Student: What is the target, and where does the binder sit on it?

Tutor: It is the bacterial nucleoid-associated protein DID78_01540. The site is a mostly helical surface rich in methionine, leucine and lysine, against which a 66-residue minibinder lays two helices. All structures here are computed rather than measured, as is every judgment that a substitution strengthens, weakens or maintains binding.

Student: The target sequence is: MFEKMKDMGNLMKKAKEMKSEMKRIQNELKHLQISAVDKTGLVKVTLTGELECIDISIDPSLKTPENNEKCKKAIMQAFNEASKKAKDTASSKLSVVSQGLNIPGLGG

The starting binder, our first running best, is: NPREFQKEIGEILNEYLEYLEKMAEPARKSGGESARKLLREIEKDRNIVLENMAILAEEIRESANQ

Predicted starting complex, target first:
Amino acid sequence: MFEKMKDMGNLMKKAKEMKSEMKRIQNELKHLQISAVDKTGLVKVTLTGELECIDISIDPSLKTPENNEKCKKAIMQAFNEASKKAKDTASSKLSVVSQGLNIPGLGG
Amino acid sequence: NPREFQKEIGEILNEYLEYLEKMAEPARKSGGESARKLLREIEKDRNIVLENMAILAEEIRESANQ
Repeated sequence: MFEKMKDMGNLMKKAKEMKSEMKRIQNELKHLQISAVDKTGLVKVTLTGELECIDISIDPSLKTPENNEKCKKAIMQAFNEASKKAKDTASSKLSVVSQGLNIPGLGG
Repeated sequence: NPREFQKEIGEILNEYLEYLEKMAEPARKSGGESARKLLREIEKDRNIVLENMAILAEEIRESANQ
């Protein structure tokens, strides 16, 4: 009886710590802006740390029918680079969380 | 109130699993080393949550046997 209440209290504490860290990282990644440009510097793509695209900036010189394929390639290049950066950042943030959550002796 | 604790703990753990899946879905679609690294970190967190869910399930079972 008393031992079961202590065990449940320890589990609740660990769950609350997980929720706190989850909300902190979620907020950080949601508001983080990660940008990359293509090789020519004419296209810039911005993603959040949650991998959502929030902006694509295209130099007017690419917005002509003659440059259609060049523009498509520039967008893909900038997007892929921004995506790599965003994934690497998210990995680093989650690695810190998993290290903090894996504290010996608390759960068992 | 032990039943309120068990319910609240379960909800917190499930909420975290849902967030981890939200992050994993786009990574699975893209591939590459950065995606694999992200998925490995997500799996570590998921395993921690599943371990705590197993503890909760045992507590619920023991409570029902009393």

What does Tyr19Ile do in the binder's first helix?

Tutor: The modelled interface deteriorates sharply. Tyr19 rests against target Gln26 and Glu50 and hydrogen-bonds to Glu50, whereas the isoleucine variant cannot be placed reliably. Isoleucine is shorter and has no hydroxyl, so this design may depend on reaching Glu50.

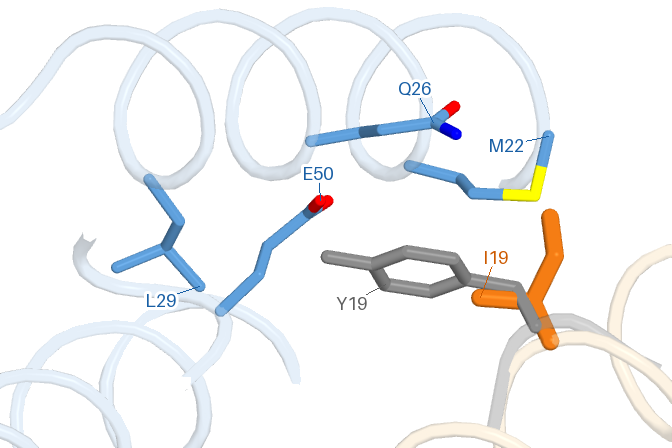
Tyr19Ile laid onto the earlier design's pose, with the old side chain gray, the new one orange, and target Met22, Gln26, Leu29 and Glu50 blue. Each close-up shows one of several predicted models, with close polar atoms joined by dashes; the text goes by what most predictions agree on, which may be fewer bonds.

Student: What about Glu59Ile, in the second helix?

Tutor: The modelled interface holds steady. Glu59 has no consistent partner, while isoleucine meets target Leu106, as does binder Ile55. These added nonpolar contacts bring no clear benefit, and the start remains the running best.

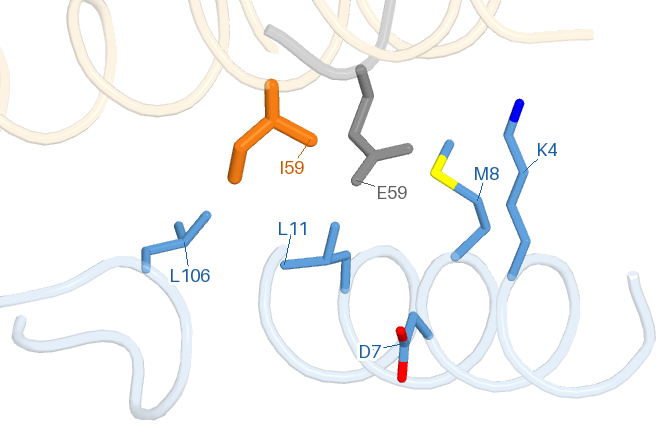
Glu59Ile, with target Lys4, Asp7, Met8, Leu11 and Leu106.

Student: And Asn52Ile, on the same helix?

Tutor: It leaves the modelled interface about as good as before. Isoleucine reaches target Ile103, where asparagine has no lasting contact. Other contacts appear, but binder Tyr16 leaves target Leu101, so gains and losses may cancel. Asn52 stays.

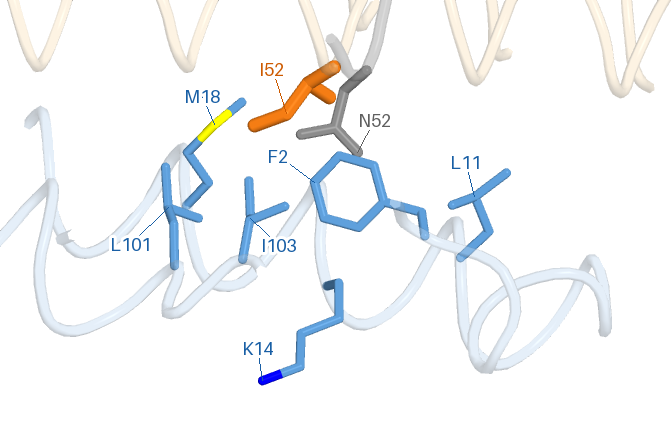
Asn52Ile, with target Leu11, Lys14, Met18, Leu101 and Ile103.

Student: How does Ala35Glu fare, near the beginning of the second helix?

Tutor: The modelled interface deteriorates. Glutamate keeps alanine's contact with target Lys87 and adds a salt bridge to it. However, binder Ser30 loses its hydrogen bond to that lysine, binder Lys22 its salt bridge to target Glu50, and binder Pro26 its contact with target Leu51. The new charge pair seems to cost more than it supplies, and alanine is retained.

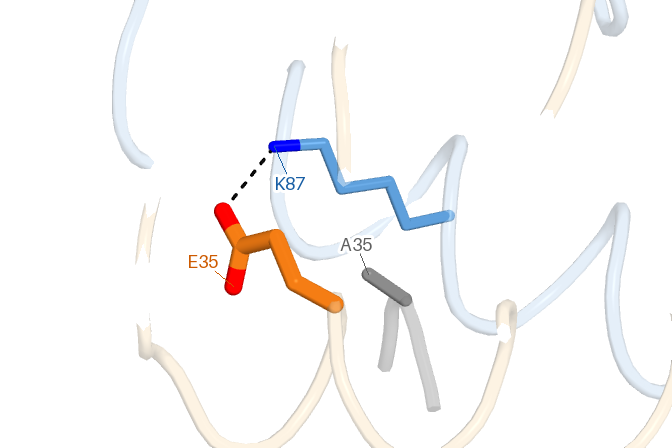
Ala35Glu beside target Lys87.

Student: What happens with Tyr19Gln?

Tutor: There is a large deterioration in the modelled interface. No dependable pose emerges to replace the one with tyrosine against target Gln26 and Glu50. Glutamine can form hydrogen bonds, so polarity alone apparently cannot stand in for the ring here.

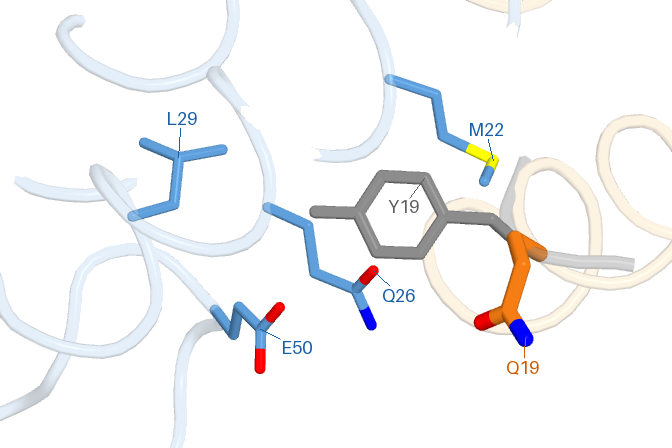
Tyr19Gln superimposed on the earlier design's pose, with target Met22, Gln26, Leu29 and Glu50.

Student: And Tyr19Ser?

Tutor: Again the modelled interface deteriorates severely, and the binder's placement is uncertain. Serine has a hydroxyl, but probably holds it too close to the backbone to reach target Glu50. The running best keeps its tyrosine.

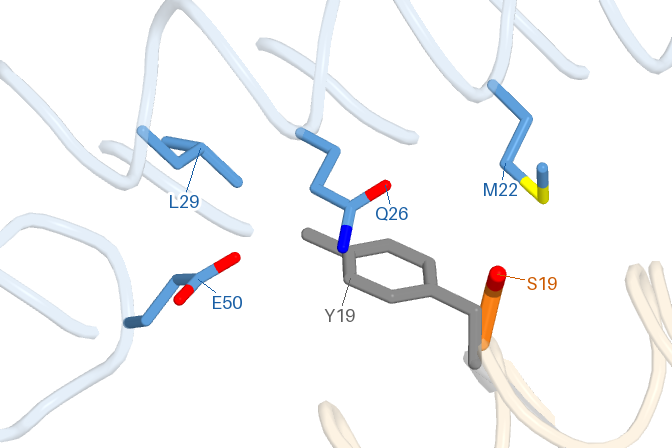
Tyr19Ser laid onto the earlier design's pose, with target Met22, Gln26, Leu29 and Glu50.

Student: What comes of pairing Leu38Thr with Glu41Tyr in the second helix?

Tutor: The modelled interface deteriorates greatly, so neither is kept. Leu38 lies against target Lys87 and Ala90, with a backbone hydrogen bond to Ser91, and Glu41 touches target Ser91 and Ser95. The variant has no trustworthy pose. Threonine is smaller than leucine and less suited to a helix, which could matter, but the pair does not isolate either substitution.

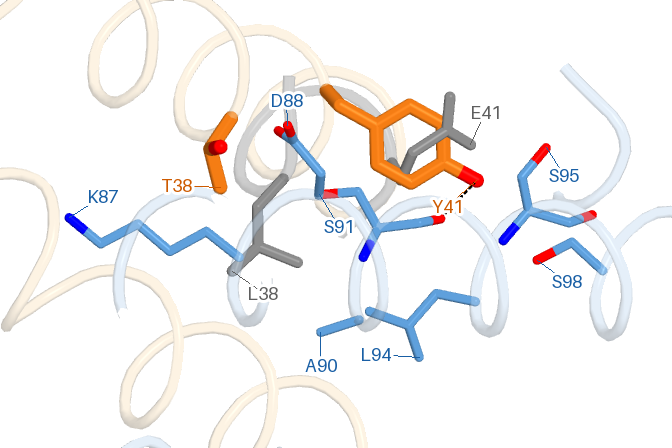
Leu38Thr and Glu41Tyr, with target Lys87, Ala90, Ser91, Leu94 and Ser95.

Student: What does Glu62Asp do, toward the end of that helix?

Tutor: The quality of the modelled interface is essentially unchanged. Aspartate forms a salt bridge with target Lys4, where glutamate has no regular partner. A peripheral charge pair may add little because water competes for both charges. It is not carried forward.

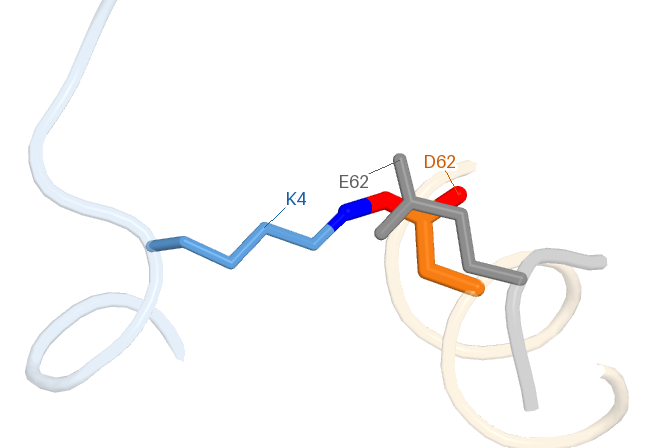
Glu62Asp beside target Lys4.

Student: How about Tyr16Ile, in the first helix?

Tutor: The modelled interface improves greatly, and this variant becomes the running best. Tyrosine touches target Met22, Val97 and Leu101, while isoleucine sits against Met18, Lys19 and Met22, all on one target helix. Binder Leu20 now meets target Met22, binder Asn52 meets Met18, and binder Ile48 meets Asn102. A compact hydrophobic side chain plausibly lets the helices settle together better than the bulky ring allows.

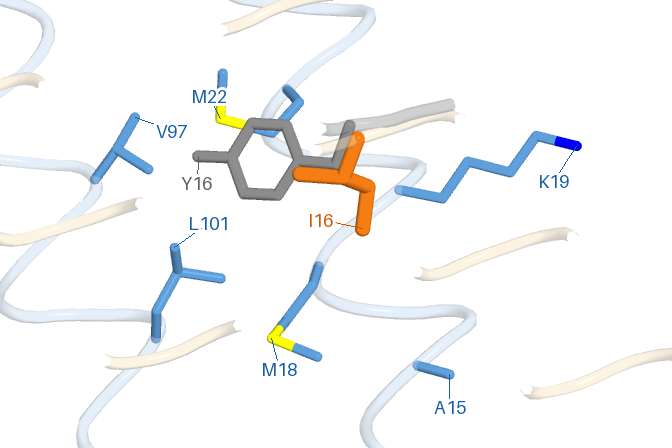
Tyr16Ile, with target Met18, Lys19, Met22, Val97 and Leu101.

Student: On that background, what do Tyr19Ile and Asp45Leu do together?

Tutor: The modelled interface improves, and both join the running best. In the second helix, Asp45 hydrogen-bonds to target Ser98 and touches Leu101. Leucine gives up those interactions to nestle among target Met22, Leu94, Val97 and Ser98, a largely nonpolar patch that should suit it better than a charge. Ile19 keeps tyrosine's contacts with target Met22 and Gln26 and adds Lys23. Neither substitution can be credited alone.

Student: Why does Ile19 fare differently here than in the starting design?

Tutor: Once Ile16 is present, Tyr19 already lacks its hydrogen bond to target Glu50, so there may be less to lose. Leu45 might also compensate. A substitution's effect depends on the design around it.

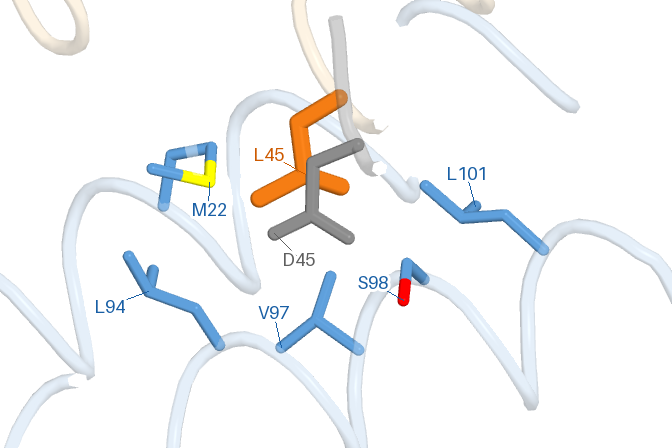
Asp45Leu, with target Met22, Leu94, Val97, Ser98 and Leu101.

Student: What about Ile16Lys with Glu59Ile?

Tutor: The modelled interface deteriorates steeply, and both are dropped. In the running best, Ile16 contacts target Met18 and Lys19, while Glu59 touches target Met8 near Asp7. The variant cannot be positioned with confidence. I suspect the lysine, which would put a positive charge into nonpolar packing beside target Lys19. Glu59Ile alone is neutral, but in the starting design, so that remains an inference.

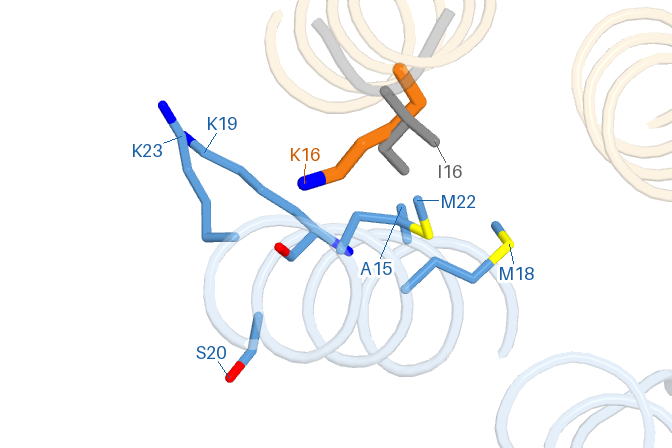
Ile16Lys superimposed on the earlier design's pose, with target Ala15, Met18, Lys19 and Met22.

Student: And Gln66Phe, at the binder's C-terminus?

Tutor: The modelled interface is no better or worse. Neither side chain makes a persistent contact, so the ring presumably has nothing to bury itself against. Gln66 stays.

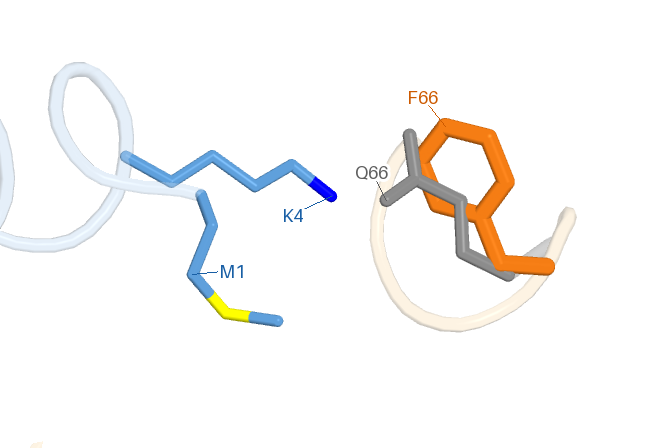
Gln66Phe, with target Met1 and Lys4.

Student: What is the effect of Asn52Met?

Tutor: It improves the modelled interface and enters the running best. Asparagine here touches target Leu11, and methionine extends to Lys14 as well. Binder Leu45 gains target Met18, and binder Ile48 gains Ile103. Binder Glu59 no longer sits near the like charge of target Asp7, although binder Gln6 and Leu56 lose contacts. A long, flexible, nonpolar side chain probably fits well against leucine and the hydrocarbon stem of lysine.

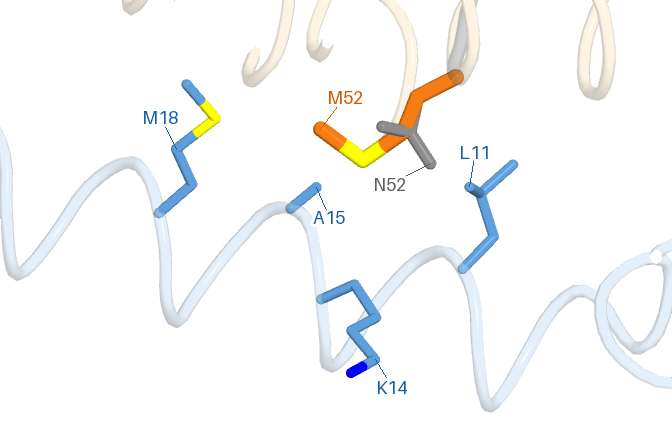
Asn52Met, with target Leu11, Lys14, Ala15 and Met18.

Student: How does Glu59His compare with that design?

Tutor: The modelled interface stays level. Either residue touches target Met8, suggesting that this contact needs no negative charge. A salt bridge appears between binder Glu8 and target Lys16 without evident benefit, and Glu59 remains.

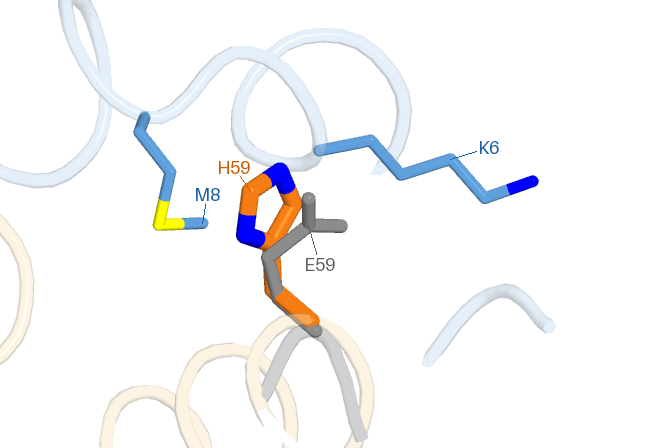
Glu59His, with target Lys6 and Met8.

Student: What about Gly31Ala, in the connecting loop, together with Glu41Tyr?

Tutor: They make no appreciable difference to the modelled interface and are not adopted. Alanine preserves glycine's backbone hydrogen bond to target Lys87. Tyrosine keeps the contacts with target Ser91 and Ser95 and adds Leu94. Its tolerance here casts suspicion on Leu38Thr in the earlier pair, though the backgrounds differ.

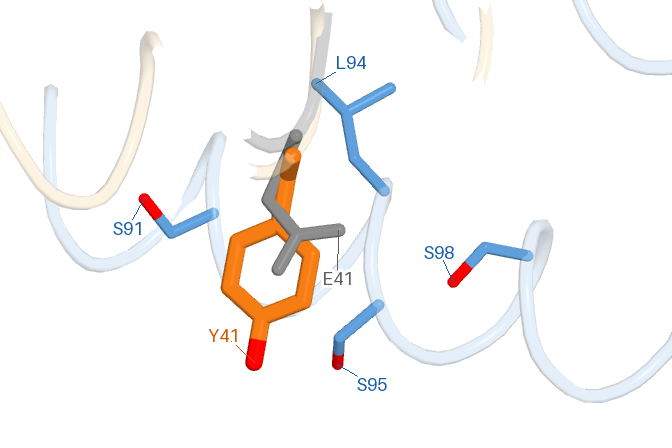
Glu41Tyr, with target Ser91, Leu94, Ser95 and Ser98.

Student: And Glu8Phe, early in the first helix?

Tutor: The modelled interface is much the same. Both side chains lean on target Met12, and the ring finds no further partner, perhaps because it lies at the rim of the site. Glu8 is retained.

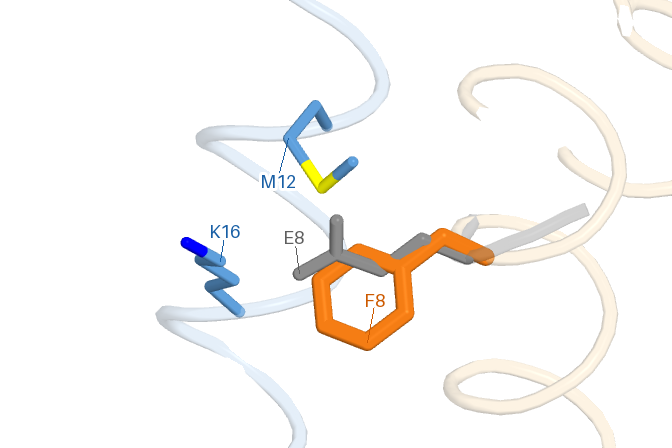
Glu8Phe, with target Met12 and Lys16.

Student: What does Met52Tyr do?

Tutor: The modelled interface neither improves nor deteriorates noticeably. Tyrosine covers target Leu11 and Lys14 as methionine does, while binder Ile42 loses target Leu94 and binder Ile48 loses Ile103. The position seems to accept either large side chain, and methionine stays.

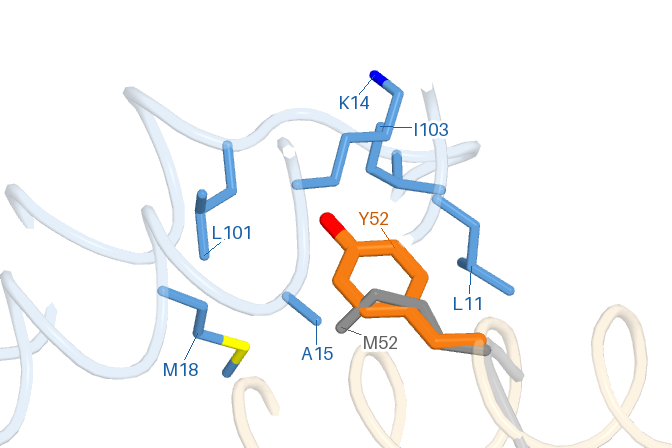
Met52Tyr, with target Leu11, Lys14, Met18 and Ile103.

Student: And Glu51Tyr, next door?

Tutor: The modelled interface remains comparable, so the running best stands. Tyrosine reaches target Ile103 and Leu106, where glutamate has no stable contact. These lie in the target's tail, which may be too mobile to reward extra packing.

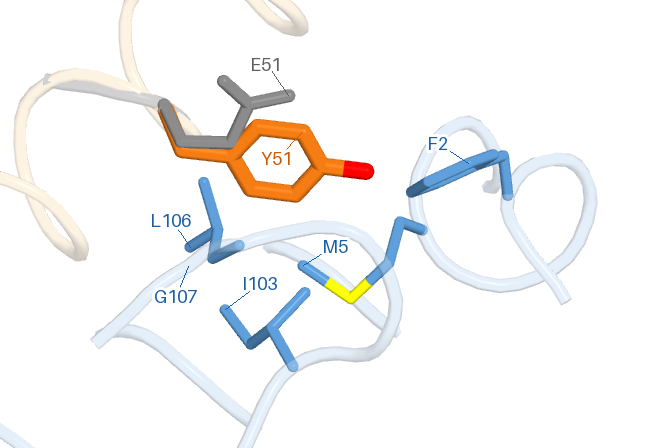
Glu51Tyr, with target Phe2, Met5, Ile103 and Leu106.

Student: Which design is best overall?

Tutor: The one carrying Tyr16Ile, Tyr19Ile, Asp45Leu and Asn52Met. Its modelled interface is greatly improved over the start and is predicted with confidence.

Its sequence is: NPREFQKEIGEILNEILEILEKMAEPARKSGGESARKLLREIEKLRNIVLEMMAILAEEIRESANQ

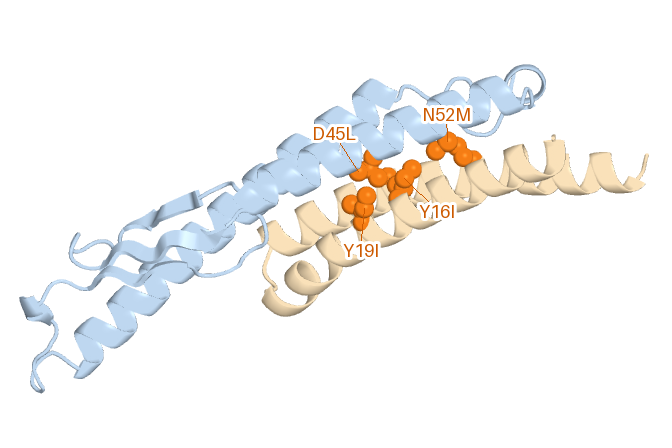
The whole final complex, with the target pale blue, the binder pale orange, and side chains that differ from the start as orange spheres.

Student: So what does this target want from a binder?

Tutor: The predictions favor a continuous hydrophobic face across both binder helices. The clearest preference is for compact, nonpolar Ile16 against target Met18 and Lys19. Ile19 and Leu45 are favored as a pair, both touching target Met22, with the leucine also reaching Met18, Leu94 and Val97. Position 52 suits a large side chain, methionine or tyrosine, across target Leu11 and Lys14.

Around that core, binder Phe5, Ile9 and Ile12 cover the target helix from Met8 to Lys19, and binder Ser30 and Ser34 hydrogen-bond to target Lys87 and Asp88 respectively, though no variant tests them. Binder Leu38, against target Lys87 and Ala90, looks worth keeping.

The predictions argue against tyrosine, and probably a charge, at binder position 16, against glutamate at 35, and against replacing Tyr19 while it still bonds to target Glu50. Substitutions at peripheral positions 8, 51, 59, 62 and 66 do little for predicted binding, even when they add contacts. What the models favor is a close nonpolar fit around target Met18 and Met22.